# A minibinder against 6542_t:CDS:1

The target is the eukaryotic protein 6542_t:CDS:1.

Target sequence: MSLYFRVKNRRTTIFVTSNPQDEIYSIHKVLSSIISKDPKHIRLYNGDNLLDAGQTVESAGLTDEMVLGMTTFDEETDKWEELQIDKPEPADYEVSSYDEDNYGKGKAKA

Starting binder: QKLYDYDKVISLLKKDGIDNPVLTDKDNKIVAASNKKYIGKIFKYKKDSYYFPDIAYINGIKSKIYPLDKQ

Predicted structure:
Amino acid sequence: MSLYFRVKNRRTTIFVTSNPQDEIYSIHKVLSSIISKDPKHIRLYNGDNLLDAGQTVESAGLTDEMVLGMTTFDEETDKWEELQIDKPEPADYEVSSYDEDNYGKGKAKA
Amino acid sequence: QKLYDYDKVISLLKKDGIDNPVLTDKDNKIVAASNKKYIGKIFKYKKDSYYFPDIAYINGIKSKIYPLDKQ
């Protein structure tokens, strides 16, 4: 059964799946194609713990629906990005603005 | 590449603290939502300001994430 991971960097969430027997580096490769970075220039974290790319998903203790942090290597500064996951800012909007028939009408019935 | 289960994606975004998340494509067409009746409709942001939605990549495809309820 595939495991779901949310790979997070700042305001971005990248959904990936893996099998327990997959190497963590296989996740680097998937991310590489998505963000256009060398897979060696990607680091993954479980909390503050840097994941060893040579381990399997299972042996690294990763479980379904986990959040993984991601950083990339900045070639211009020759430094790794610091791990940062931003919380979404609240938006001031209404569901009724584009389909009001369910909630935009004043229903009298209980 | 396997198509992702959007119901699973929505469920996981809720765990991140986004109430009733809505995912749109680049044209603001809703591609995923808790209430499936919204899928295929055009998302209209109430305030036409500099709101910066979170970004999701699903099967390598970029989507914009909006919370649907008031915060």

Every structure and outcome here comes from computational prediction, and nothing has been measured.

## The binder's strands and their connecting loops

Step 1. When the binder mutations V22R and K47L are modeled, the complex is destabilized. Neither position, in strand 1 and a loop respectively, keeps up contact with the target before or after. The binder shifts and its K46 leaves target E94, so the cost may be indirect. The starting design stays.

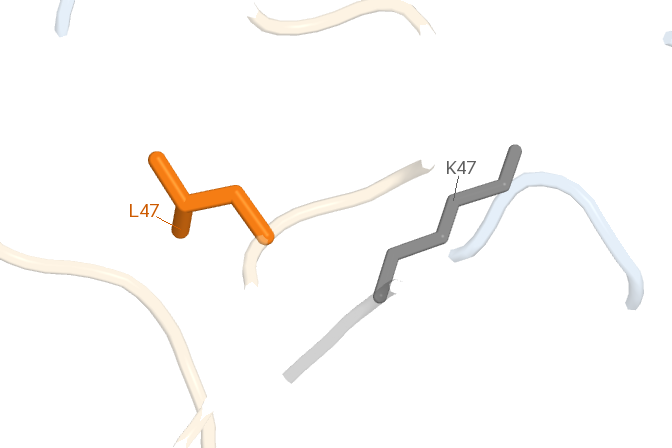
K47L, with no target residue near enough to draw; in the close-ups, old side chains are gray, new ones orange and target residues blue. Each close-up shows one of several predicted models, with close polar atoms joined by dashes; some don't hold up in repeat predictions, and the text doesn't count them.

Step 2. If F43R and P53A are introduced, the predicted verdict is impaired binding. In strand 3, F43 grazes target Y98, a contact arginine lacks, while loop position 53 brushes target R11 either way. The binder moves and its I55 loses target T12. Neither mutation can be singled out, and both are dropped.

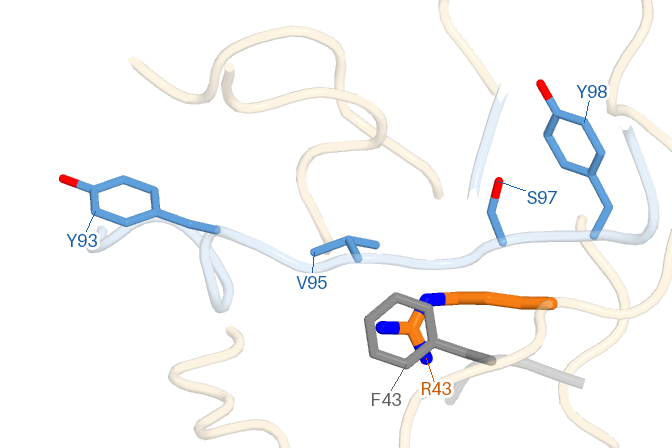
F43R beside target Y93, V95, S97 and Y98.

Step 3. For I58M with P67Y, the prediction is reduced binding. In strand 4, I58 rests against target F15, and methionine loses that contact. In strand 5, Y67 reaches target P88 and forms a backbone hydrogen bond with A91, while binder K44 and K46 pair with the target backbone nearby. These gains may not repay the loss at F15, and the pair is discarded.

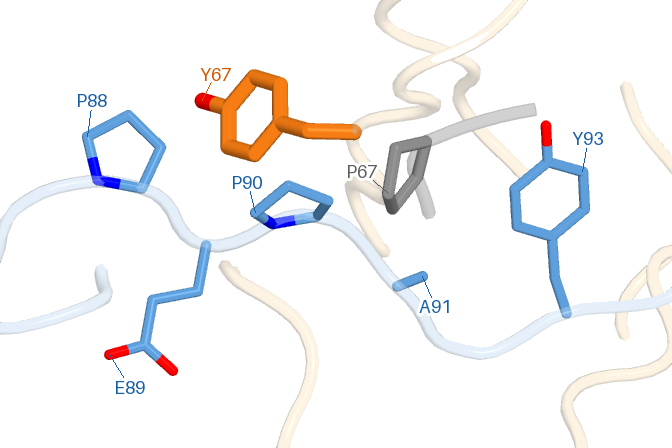
P67Y among target P88, E89, P90, A91 and Y93.

## Contacts along the target's C-terminal stretch

Step 4. Modeling the loop mutations I18Y, Y51R and P53A stabilizes the complex. Y18 lies against target P88 as isoleucine did, and aromatic rings often suit proline. However, R51 gives up the tyrosine's contact with target A91, A53 no longer brushes target R11, and binder K46 loses target E94. The contacts do not explain the gain, but all three mutations are carried forward in the best design so far.

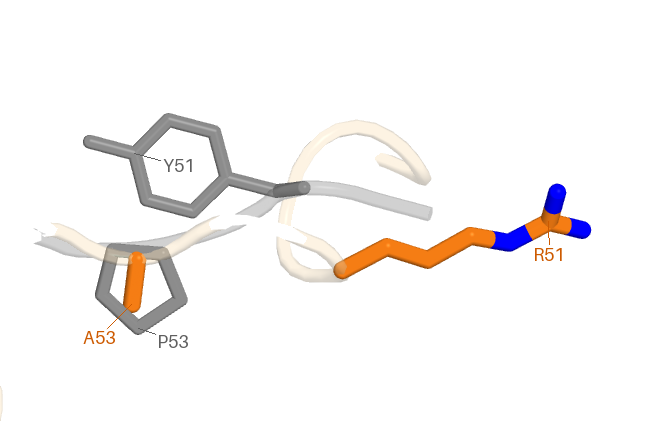
Y51R and P53A, with no target residue near enough to draw.

Step 5. With K2N and I42F, binding is expected to suffer. Position 2, near the binder's N-terminus, stays clear of the target. In strand 3, I42 skims target Y98 and D99, whereas F42 pairs its backbone with target S96. The binder shifts, gaining contacts with target Y93 while its P67 loses target A91. The new hydrogen bond does not yield a net gain, and the pair is dropped.

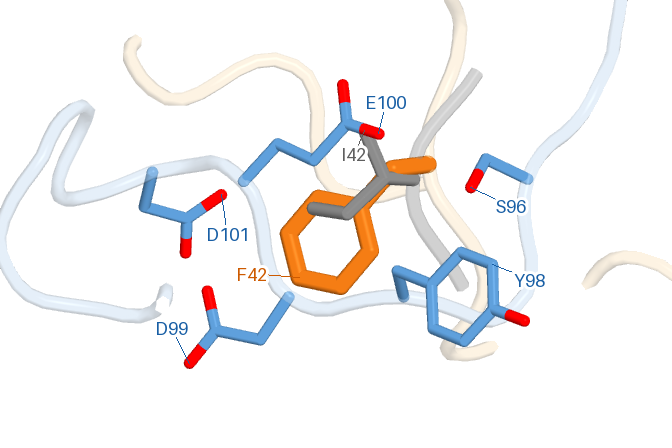
I42F near target S96, Y98, D99, E100 and D101.

Step 6. The predicted call on L12I with Y38K is weaker binding. In helix 1, L12 nestles against target R6, F15 and E65, and its backbone hydrogen-bonds to R6. Isoleucine loses that bond and the E65 contact. In a loop, K38 abandons the tyrosine's contact with target Y98. As the binder moves, its K8 also loses a salt bridge to target D64. Either mutation could be responsible, and neither is kept.

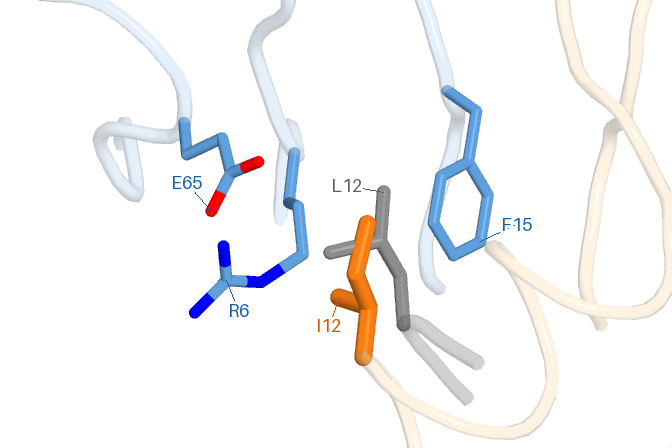
L12I against target R6, F15 and E65.

Step 7. When D69Y is modeled alone, the complex becomes less stable. This loop residue trades target S96 for A91, D92 and Y93. Elsewhere, binder R51 gains a salt bridge to target E89, while binder K8 loses its bridge to target D64. Wider contact here apparently does not offset the rearrangement, so D69 stays.

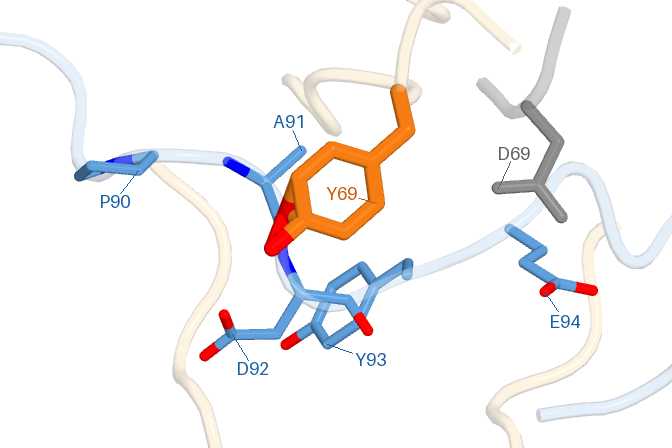
D69Y alongside target P90, A91, D92, Y93 and E94.

## The target surface from R11 to T17

Step 8. If Y4F and P67V are introduced, the predicted verdict is improved binding. In the N-terminal loop, binder Y4 lies against target Y4, F15 and T17 and hydrogen-bonds to the F15 backbone. Phenylalanine gives up that bond but adds target V16, perhaps fitting this largely nonpolar patch better. V67 drops the proline's contacts with target A91 and S96, and in the shifted complex binder I55 loses its hold on target R11 and T12. The credit cannot be divided, and both mutations join the best design so far.

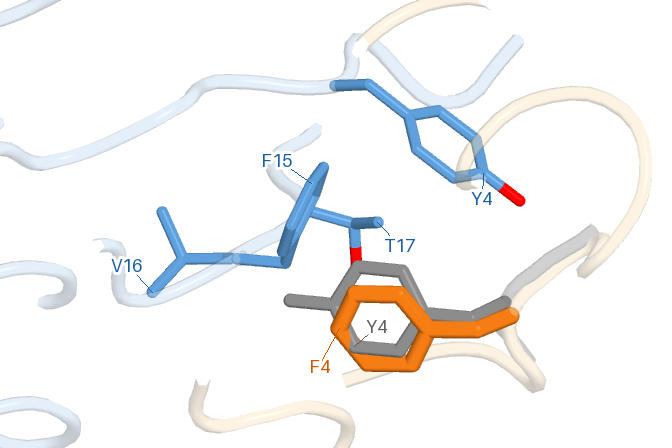
Binder Y4F against target Y4, F15, V16 and T17.

Step 9. For F4D, D54E and Y57F together, the prediction is sharply reduced binding. The charged D4 loses all of the phenylalanine's packing, and loop residue E54 swaps a salt bridge to target R11 for a backbone bond with T13. In strand 4, Y57 touches target T12, I14 and I34 and pairs its backbone with T13 and F15, whereas F57 only grazes F15. The binder shifts, and its I58 leaves F15 too. Losing both nonpolar contact and strand pairing probably explains the size of the drop. All three are rejected.

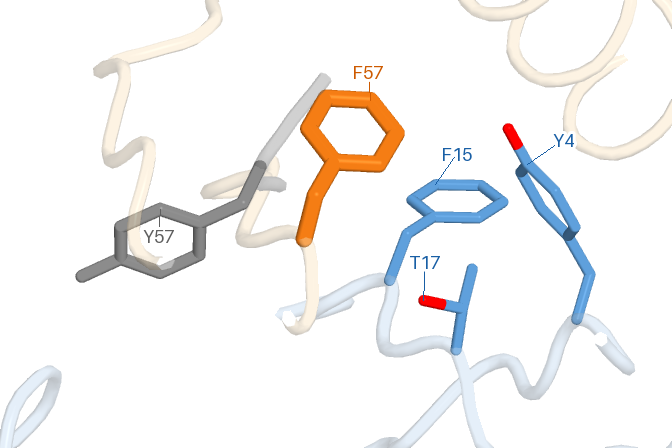
Y57F with target Y4, F15 and T17.

Step 10. Modeling F52P by itself stabilizes the complex. By now, loop residue F52 merely brushes target S97, while proline's backbone hydrogen-bonds to target R11. The binder resettles: its I55 regains target R11 and T12 and its Q1 reaches target V16, although its K8 loses the bridge to target D64. Proline restricts the backbone and may hold this loop in a shape that helps strand 4 pair with the target. F52P enters the best design so far.

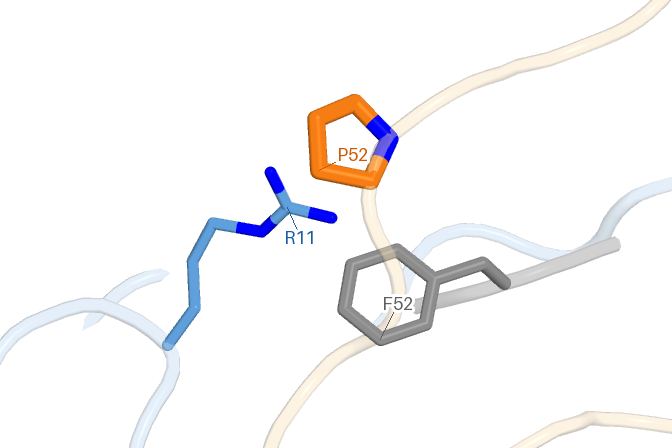
F52P next to target R11.

## Helix 1 and the flanking contacts

Step 11. With K8N and V9L in helix 1, binding is expected to weaken. Binder K8 leans on target Y4 and forms a salt bridge with target E65, but the shorter, neutral asparagine hardly reaches either. L9 touches target F15 as valine did. The binder moves, its K2 and L3 gaining contacts while Q1 loses target V16 and T17. The missing charge pair is a plausible cause, and neither mutation is kept.

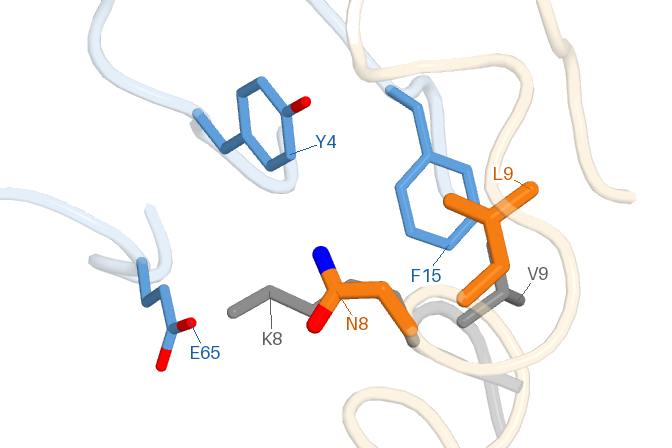
Binder K8N and V9L facing target Y4, F15 and E65.

Step 12. The predicted call on F43Y is essentially unchanged binding. F43 now sits against target Y93, and tyrosine loses that contact as the binder shifts. Binder K8 also loosens its packing against target E65. The ring contact at position 43 therefore seems dispensable, though F43 is retained.

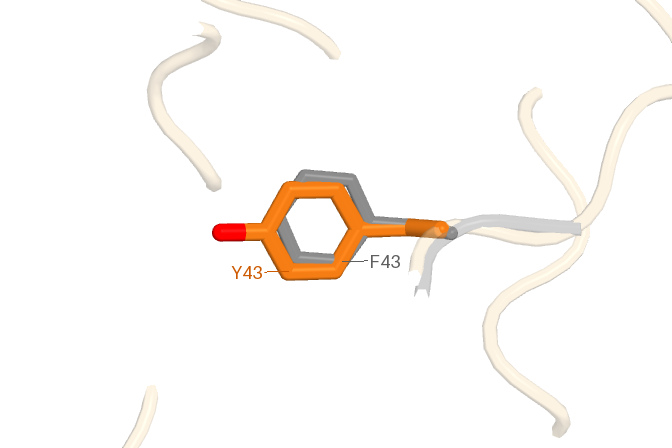
F43Y, with no target residue near enough to draw.

Step 13. When L12I and K46R are modeled, the complex is destabilized. I12 keeps its neighbors, target R6, F15 and E65, but again lacks the backbone bond to R6. Loop residue R46 exchanges target E94 for Y93 and adds a salt bridge to D92. Isoleucine branches close to the backbone and suits helices less than leucine does, which could explain both setbacks with L12I, although it is never tested alone. The pair is dropped.

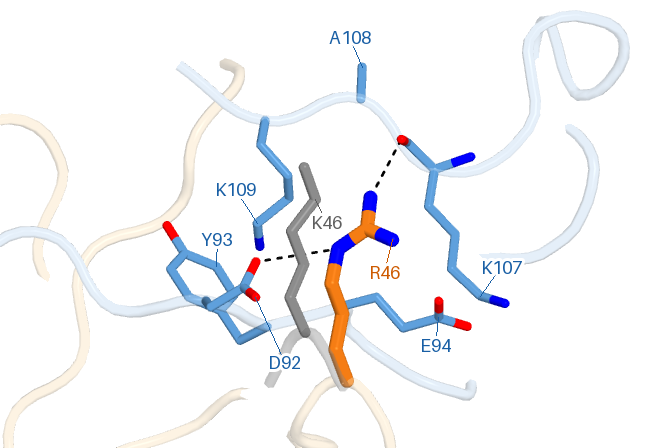
K46R near target D92, Y93, E94, K107, A108 and K109.

Step 14. If D16N and I55G are introduced, the predicted verdict is severely impaired binding. In helix 1, D16 forms salt bridges with target R6 and K8, whereas neutral N16 keeps only contact and a hydrogen bond with R6. G55 preserves the backbone pairing with target R11 and T13 but has no side chain to lay against T12. The binder shifts and its D54 loses the bridge to R11. Lost charge pairing and a floppier strand may both contribute, and neither mutation is kept.

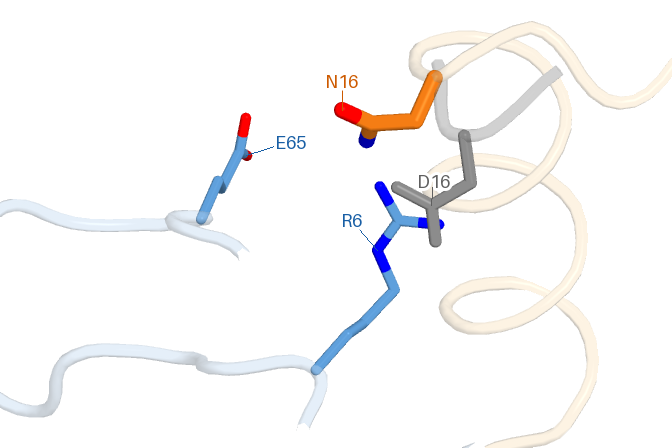
D16N with target R6 and E65.

Step 15. For L13F, D16E and F43L, the prediction is much weaker binding. In helix 1, F13 adds target T13 to the leucine's contact with F15, and E16 keeps both salt bridges but no longer lies against target K8. L43 loses target Y93, a loss tolerated in step 12. The binder moves, its D54 gaining bonds to target T13 while Q1 leaves V16 and T17. Larger helix side chains may disturb the fit, though the contacts do not settle this. All three are discarded.

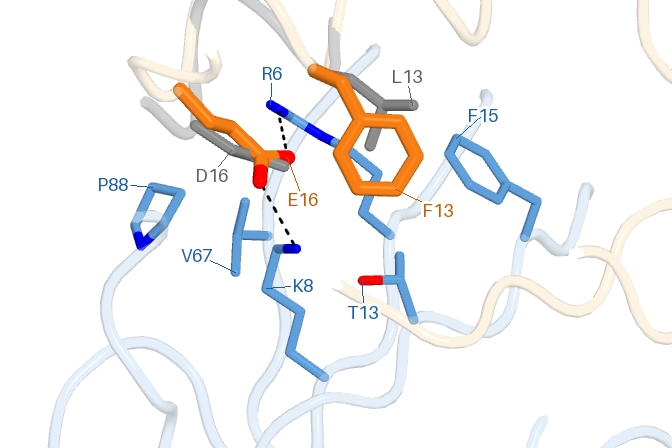
D16E and L13F among target R6, K8, T13, F15, V67 and P88.

Step 16. Modeling I58V with Y66D leaves the complex about as stable as before. Valine, branched like isoleucine, keeps the contact with target F15 that methionine lost. In strand 5, D66 gives up the tyrosine's contact with target Y93 and only skims A91. Binder P52 also loses its bond to target R11, so that bond alone may not account for proline's benefit. The best design so far stands.

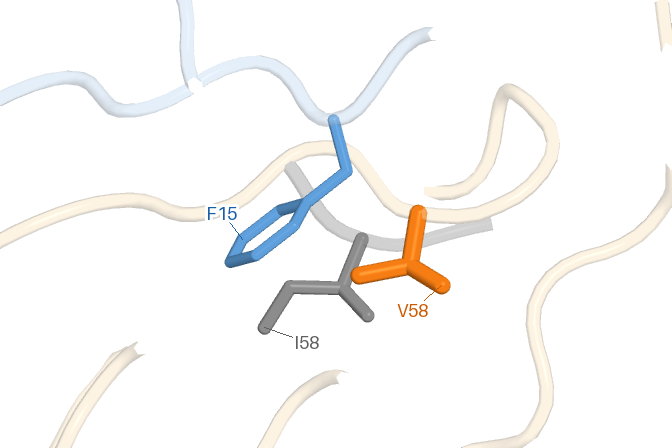
I58V against target F15.

## What the target asks of a binder

The best design overall carries Y4F, I18Y, Y51R, F52P, P53A and P67V. It is predicted to bind far better than the starting design, with a confidently modeled interface.

Final sequence: QKLFDYDKVISLLKKDGYDNPVLTDKDNKIVAASNKKYIGKIFKYKKDSYRPADIAYINGIKSKIYVLDKQ

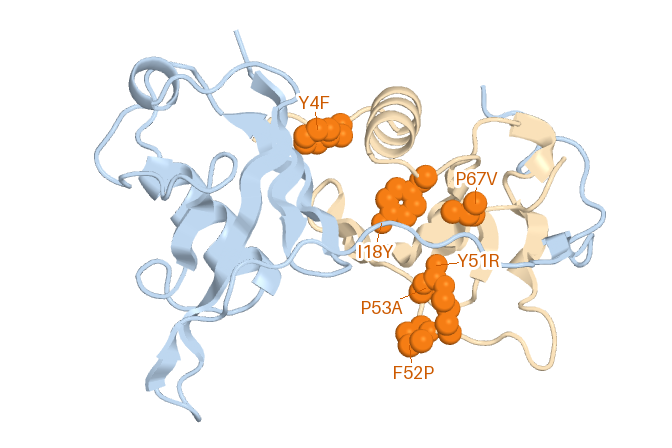
The final complex, with the target pale blue, the binder pale orange and the side chains that differ from the start as orange spheres.

The predictions favor a nonpolar cluster around target F15, built from an aromatic ring at binder position 4, V9, leucines at 12 and 13, and isoleucine or valine at 58. Beside it, binder I55 and Y57 pair their backbones with target R11, T13 and F15 and cover T12, I14 and I34. Proline is favored in the preceding loop, at 52, where it has the clearest individual evidence of any retained mutation.

Around this core, the models favor complementary charges: binder K8 and K15 facing target E65, binder D16 facing target R6 and K8, and binder D54 facing target R11. Binder Y18 and residues 42 to 46 line the target's C-terminal stretch, where side-chain contacts with Y93 appear more expendable.

The predictions argue against a charge at binder position 4, glycine at 55, loss of the charges at 8 and 16, and added bulk at 13 and 16, although each was tested only alongside other mutations. They also discourage tyrosine at 69 and, more broadly, gaining contacts along the target's tail at the expense of the core.